# Side-chain swaps in a nanobody against a DUF4351 domain-containing protein

The target is a DUF4351 domain-containing protein from a Planctomycetaceae bacterium.

Target sequence: MKESVTYQAILKEGREEGREEGREEGREEEARRILLALGTKRFGKPSTKVRRTVASITEPAVFEGLATRMLDVKSWADLLAQIE

Starting nanobody, numbered sequentially rather than by an antibody scheme: EVQLLESGGGLVQAGDSLRLSCAASGRTSDVKGMGWFRQAPGKEREFVAAIYLALNITYYADSVKGRFTISRDNAKNTVYLQMNSLKPEDTAIYYCAAILSLLGRRYDDADSYDYWGQGTQVTVSS

Modelled complex:
Amino acid sequence: MKESVTYQAILKEGREEGREEGREEGREEEARRILLALGTKRFGKPSTKVRRTVASITEPAVFEGLATRMLDVKSWADLLAQIE
Amino acid sequence: EVQLLESGGGLVQAGDSLRLSCAASGRTSDVKGMGWFRQAPGKEREFVAAIYLALNITYYADSVKGRFTISRDNAKNTVYLQMNSLKPEDTAIYYCAAILSLLGRRYDDADSYDYWGQGTQVTVSS
């Protein structure tokens, strides 16, 4: 009986961890989509290299930092030089 | 080739403050971020703080948030770690590290860092 209760606690912990991971991945994907949309409006459609570079960014704060810098630069290349 | 030299370590009492410096030299224009890691005896090296230089983004380990502050000087080649309210648990060798590209990298992953300093000892007695 104790083992059954412990088993349910382990399952609950796993579900909570999976939910948090999905939320983080969703924030990353949304941040990437927003950066690409804003950059497309300002600089034009991203090249294959630009899309590949943006796909390599995993940290949501980096997308926010790049979005802020977008007003200070004039191209995709100039924007991404800060992280490459 | 980037060289990193830490300074500012020492022996202090719990509750005291200490400021570490990391001076970078060589091809410093290639450095996109700098971080501090620490390693206590018998433990794995752990992340403390990082700064992404051009984006001015800072990160902190939960264990040091509110007590430690990472910063850079305007000359761009020196990064500081201000450590306030020090605890015996902060005792460790503190390493400065540099990351040359943010692509495919994580601020809290030691394997993401390309260059490392020799370390400076911080000892906090109770």

All structures and outcomes here are computed, so each verdict comes from a prediction, not an assay.

## Round 1: Leu103Met + Arg106Trp

Both swaps fall in the binder's CDR3. Leu103 packs against target Thr53, Ser56, Ile83 and Glu84, while Arg106 only grazes target Thr58 and Glu59.

This variant is predicted to bind far worse than the start, which remains the working design. No reliable pose emerges. Flexible methionine may fill the leucine's site poorly, or tryptophan may be too bulky, but the pair cannot tell us which.

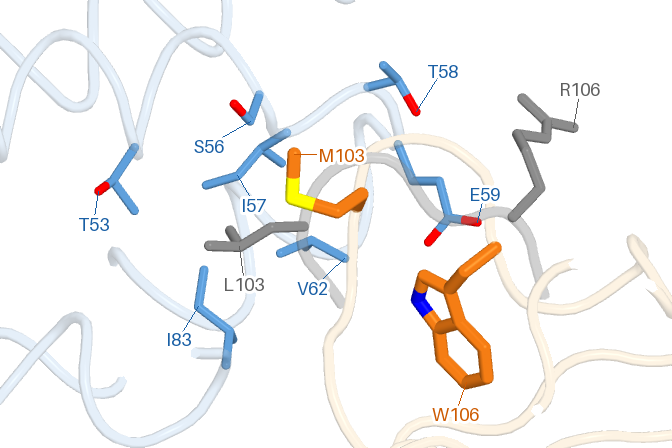
Leu103Met + Arg106Trp overlaid on the earlier pose near target Thr53, Ser56, Thr58, Glu59 and Ile83, with old side chains gray, new ones orange and target residues blue. Each close-up shows one of several predicted models, with close polar atoms joined by dashes; the text counts only contacts that most of the models share.

## Round 2: Arg106Lys

Binder Arg106, brushing target Thr58 and Glu59, becomes a shorter residue of the same charge.

The model suggests that affinity stays about where it was, and the swap is not kept. Lys106 hydrogen-bonds to target Thr58, but such a bond at the rim probably gains little over one to water.

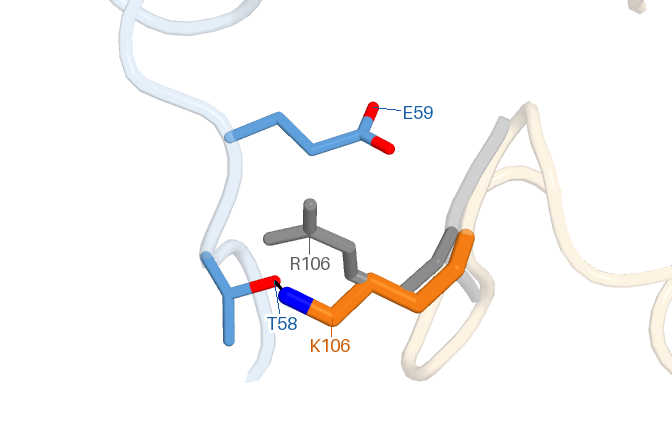
Arg106Lys beside target Thr58 and Glu59.

## Round 3: Asp114Asn

This swap removes a negative charge late in CDR3, where binder Asp114 has no consistent contact with the target.

The variant probably binds about equally, by prediction, and is set aside. Asn114 makes no lasting contact either, so the charge seems too remote to matter.

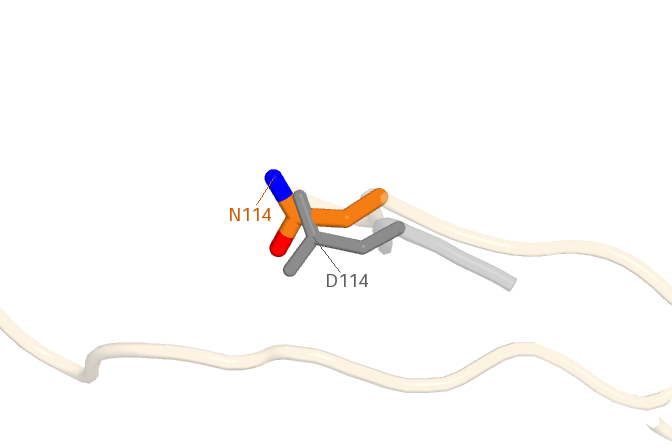
Asp114Asn, with no target residue near enough to draw.

## Round 4: Ile57Ala + Tyr107Leu

Binder Ile57, in CDR2, rests on the target helix at Ala61 and Val62. Tyr107, in CDR3, hydrogen-bonds through its backbone to target Glu59.

With both swaps in place, predicted binding is far weaker, and we discard them. The model cannot place the binder with confidence. Alanine would uncover a hydrophobic patch and leucine offers nothing polar to a carboxylate, so either could be responsible.

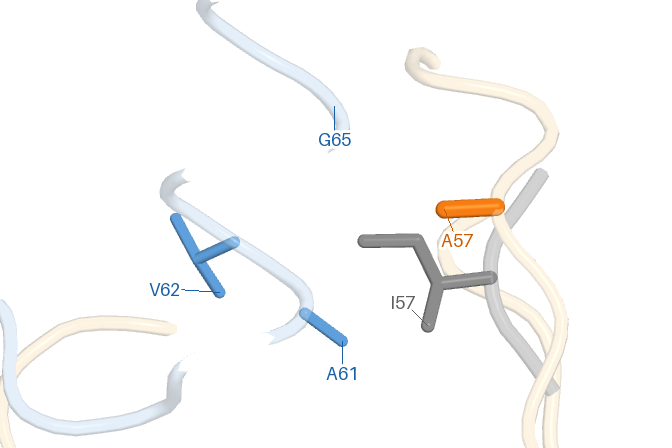
Ile57Ala opposite target Ala61, Val62 and Gly65.

## Round 5: Tyr52His + Tyr107His

Binder Tyr52, in CDR2, hydrogen-bonds to target Glu59 and packs against it and Val62. Tyr107 reaches the same glutamate through its backbone.

The prediction classes this pair as roughly neutral, so the working design stands. His52 still bonds to Glu59 but loses the packing. His107 keeps the backbone bond, adds a side-chain bond and leans on Glu59. Elsewhere, the backbone of binder Ala54 bonds to target Arg69, and binder Leu55 meets target Leu66. Gains and losses may be cancelling.

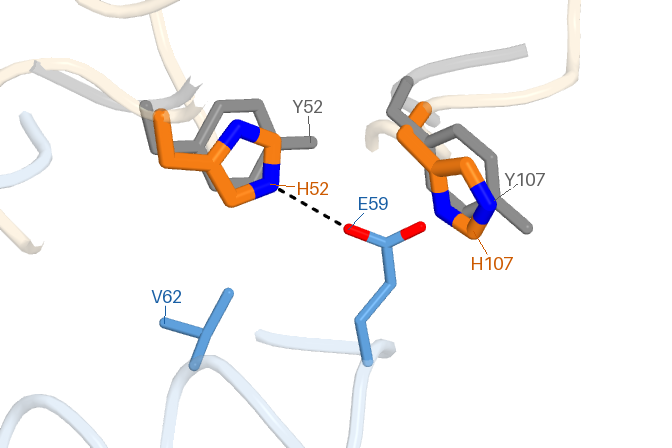
Tyr52His + Tyr107His with target Glu59 and Val62.

## Round 6: Tyr52His

Now binder Tyr52, with its hydrogen bond to target Glu59 and its packing on Glu59 and Val62, is changed alone.

The computed effect is strongly unfavorable, and tyrosine stays. There is no dependable pose to inspect. The smaller ring probably covers Val62 poorly, a cost that His107 appears to have offset in round 5.

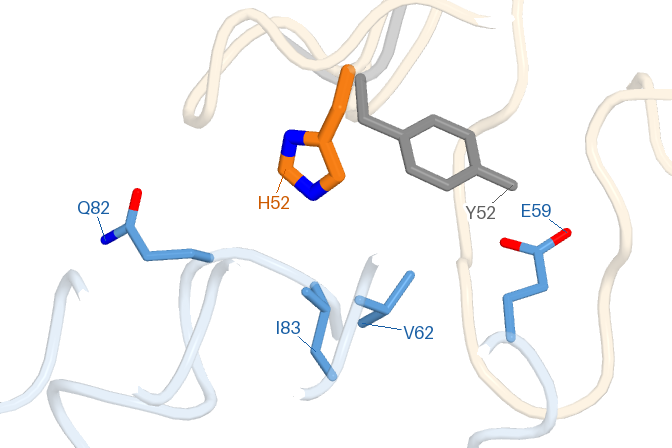
Tyr52His superimposed on the earlier pose, with target Glu59, Val62, Gln82 and Ile83.

## Round 7: Ser101Val + Arg105Asn

In CDR3, binder Ser101 hydrogen-bonds to the backbone of target Ile83, and Arg105 lightly touches target Thr58 and Glu59.

Here the prediction is much poorer binding, and neither swap is retained. The complex has no convincing arrangement. Valine lacks the hydroxyl and is bulkier, while asparagine removes a positive charge near an acidic residue; their effects cannot be separated.

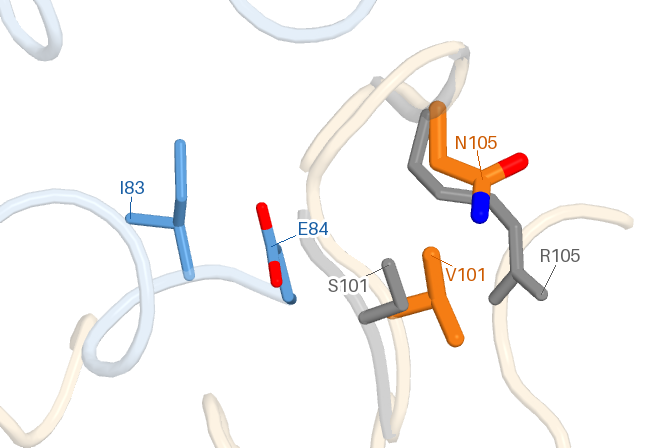
Ser101Val + Arg105Asn laid over the earlier pose, with target Ile83 and Glu84.

## Round 8: Tyr107His

Binder Tyr107, which holds target Glu59 through its backbone, is swapped on its own.

The model suggests much higher affinity, and this becomes the working design. His107 bonds to Glu59 with both backbone and side chain. The backbone of binder Arg105 gains a bond to target Thr58, while binder Tyr59 loses its bond to Glu59. The imidazole likely puts a donor where the longer tyrosine cannot, which also fits the compensation in round 5.

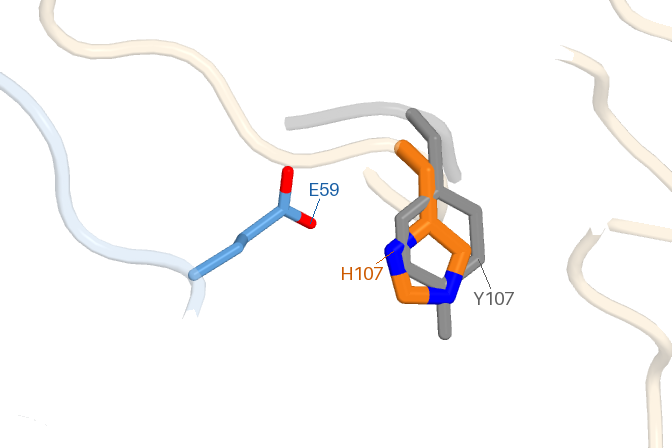
Tyr107His next to target Glu59.

## Round 9: Ala110Leu

Binder Ala110 lies in CDR3, without any persistent target contact.

The leucine variant is expected to bind about as well, and is not adopted. Binder Arg106 now packs on target Glu59, but Leu110 itself finds no steady partner, so its added hydrophobic surface presumably goes unused.

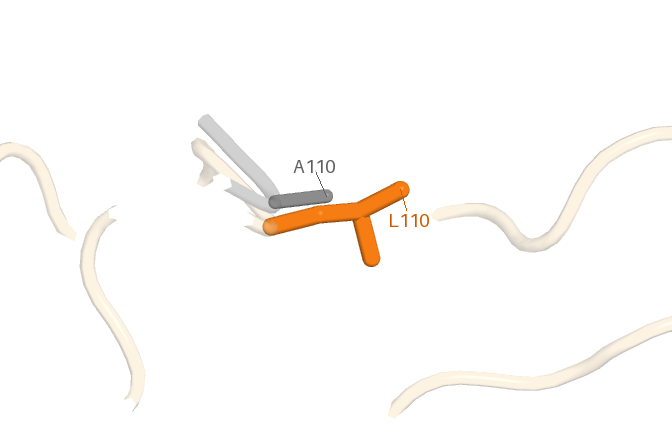
Ala110Leu, with no target residue within drawing range.

## Round 10: Leu55Ser + Ser101Lys

Binder Leu55, in CDR2, lies against target Val62 and Gly65. Ser101 bonds to the backbone of target Ile83.

With these swaps, modelled binding falls sharply, so both are dropped. No trustworthy pose is found. Glycine leaves a shallow hollow on a helix that leucine can cover and serine hardly can, and lysine may crowd the target's C-terminus. Either could explain the loss.

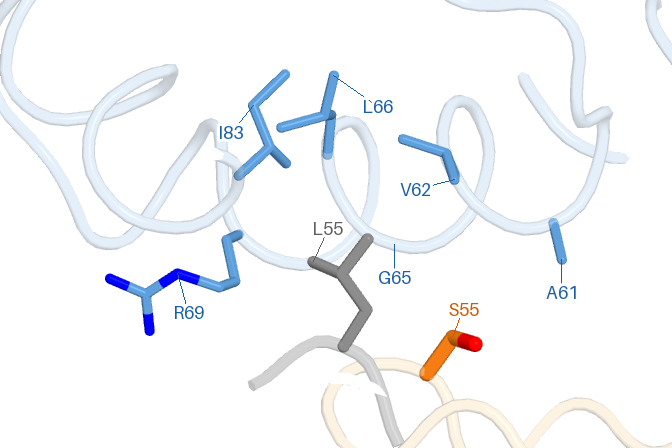
Leu55Ser facing target Ala61, Val62, Gly65, Leu66, Arg69 and Ile83.

## Round 11: Ile57Tyr

Binder Ile57, which in the current model packs on target Ala61, becomes an aromatic residue.

The swap is classed as lowering predicted affinity, and isoleucine stays. Tyr57 still touches Ala61, so the contacts do not explain the drop. Perhaps a flat ring fits this helix face less snugly than a branched aliphatic group.

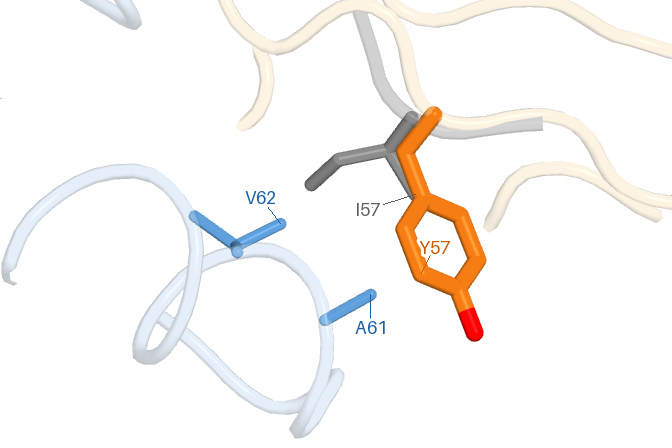
Ile57Tyr against target Ala61 and Val62.

## Round 12: Leu55Val + His107Asp

Binder Leu55 covers target Val62 and Gly65, and His107 holds target Glu59 by backbone and side chain.

The pair is computed to be very unfavorable and is rejected. Its pose is too uncertain to read. Aspartate would set a negative charge beside Glu59, an obvious suspect, but valine's shorter reach could also contribute.

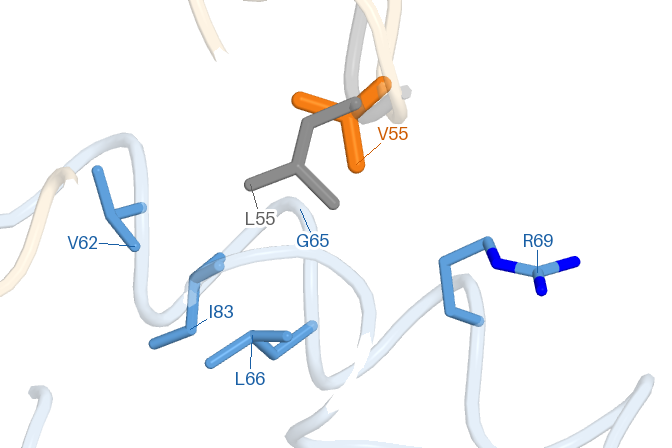
Leu55Val placed on the earlier pose, with target Val62, Gly65, Leu66, Arg69 and Ile83.

## Round 13: Arg106Lys

In the His107 background, binder Arg106 is modelled in a salt bridge with target Glu24.

Lysine here gives about the same predicted binding, and arginine remains. Lys106 gives up the bridge and merely skims target Thr58 and Glu59, suggesting that the ion pair contributes little.

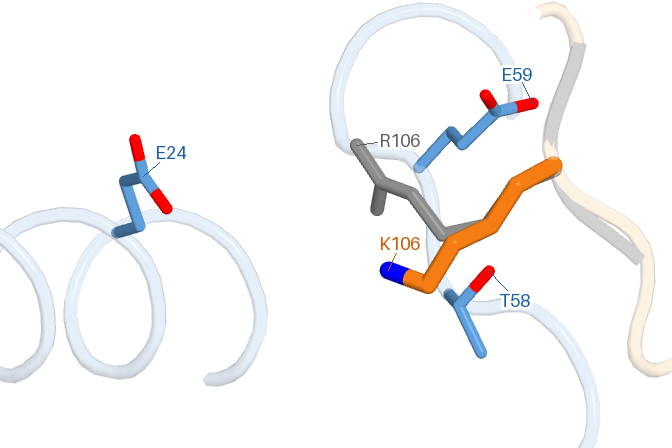
Arg106Lys among target Glu24, Thr58 and Glu59.

## Round 14: Thr58Leu + Gly104Asn

The binder's own Thr58, in CDR2, has no regular target contact. Gly104, in CDR3, forms a backbone-to-backbone hydrogen bond with target Ser56.

The model suggests higher affinity, and both swaps enter the working design. Asn104 preserves the bond and also packs on Ser56, while Leu58 makes no steady contact. Binder Ser101 loses its bond to target Ile83. The new packing could help, as could a stiffer loop or an indirect effect of Leu58; neither swap is tested alone.

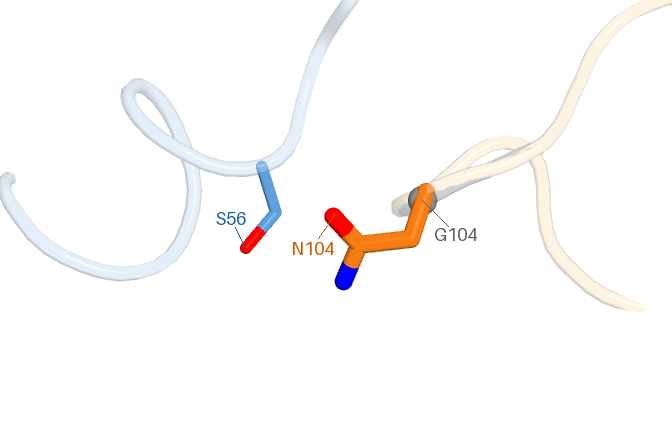
Gly104Asn alongside target Ser56.

## Round 15: Ile57Phe

Binder Ile57 now sits on both Ala61 and Val62 of the target.

The phenylalanine variant is expected to bind far worse and is not carried forward. Phe57 touches Ala61 and target Glu64 but leaves Val62; binder Ser101 regains its bond to target Ile83. Together with round 11, this points to a poor fit for aromatic rings, with or without a hydroxyl.

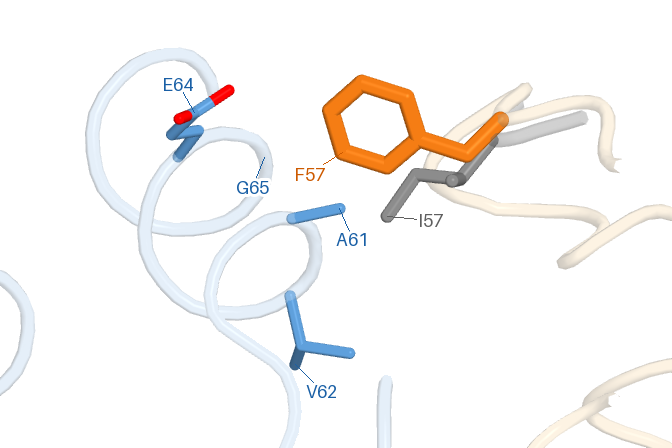
Ile57Phe near target Ala61, Val62, Glu64 and Gly65.

## Round 16: Ile99Arg

Binder Ile99, at the start of CDR3, makes no sustained contact with the target.

With arginine in place, predicted binding improves, and the swap joins the working design. Arg99 has no steady target partner either. Binder Lys32, in CDR1, gains packing on target Glu84, and Leu103 on target Ile57. Meanwhile Asn104 stops packing on target Ser56, and Arg105 loses its backbone bond to target Thr58. The effect looks indirect, perhaps a shift in the loop or attraction to nearby acidic groups.

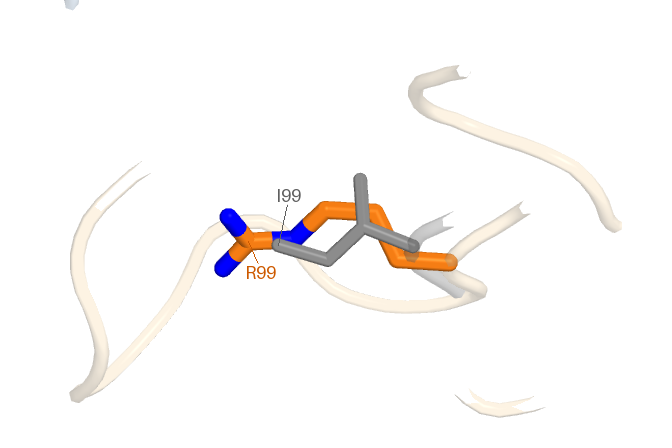
Ile99Arg, with no target residue close enough to show.

## Round 17: Ser101Leu

By now binder Ser101 only glances off target Ile83 and Glu84.

The prediction classes leucine as weakening, so serine is kept. Leu101 packs on Glu84, but binder Lys32 loses its contact there. A larger side chain probably displaces a better partner for that acidic terminus. The losses with valine and lysine are consistent with this, though both came in pairs.

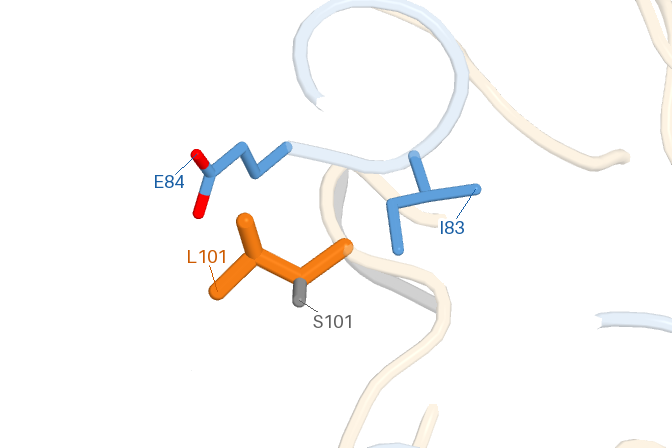
Ser101Leu by target Ile83 and Glu84.

## Round 18: Arg106Lys

In this background, binder Arg106 makes only marginal contact with target Glu59.

The swap has essentially no computed effect and is left out. Lys106 packs on Glu59, but as in rounds 2 and 13, this peripheral position seems indifferent to which basic residue it carries.

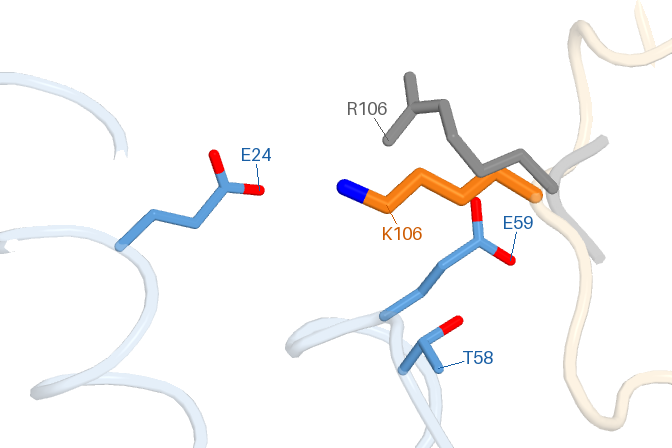
Arg106Lys with target Glu24, Thr58 and Glu59.

## The resulting design

The best design is the one from round 16, carrying Thr58Leu + Ile99Arg + Gly104Asn + Tyr107His. It is predicted to bind far better than the start, with a confidently modelled interface.

Final sequence: EVQLLESGGGLVQAGDSLRLSCAASGRTSDVKGMGWFRQAPGKEREFVAAIYLALNILYYADSVKGRFTISRDNAKNTVYLQMNSLKPEDTAIYYCAARLSLLNRRHDDADSYDYWGQGTQVTVSS

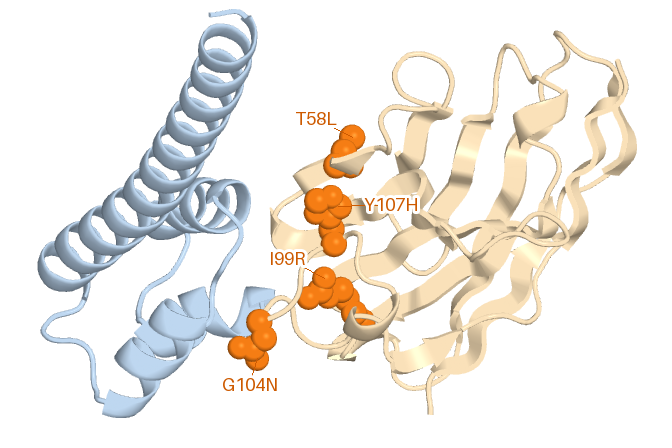
The whole final complex, with the target pale blue, the binder pale orange and side chains that differ from the start as orange spheres.

## What this target wants from a binder

The predictions favor hydrogen-bond donors around target Glu59: histidine at binder position 107, and tyrosine at 52, whose ring also covers target Val62. Along the helix bearing target Ala61, Val62 and Gly65, they favor aliphatic packing from binder Leu55 and Ile57, with the Ala54 backbone bonding to target Arg69.

At the target's C-terminus, binder Lys32 packs on Gln82, Ile83 and Glu84, while Leu102 packs on Ile83 and pairs backbones with it. Binder Leu103 spans from there to target Thr53, Ser56 and Ile57, and the Asn104 backbone holds target Ser56. Position 101 appears best kept small. Binder Arg99 helps without steady contact, and Leu58 and Asn104 are supported only as a pair.

The predictions argue against aromatics at binder position 57, histidine at 52 and leucine at 101. Shrinking binder residues 55 or 57, or putting an acid at 107, also looks risky, though that evidence comes from paired swaps. Lysine at 106, leucine at 110 and asparagine at 114 make little predicted difference.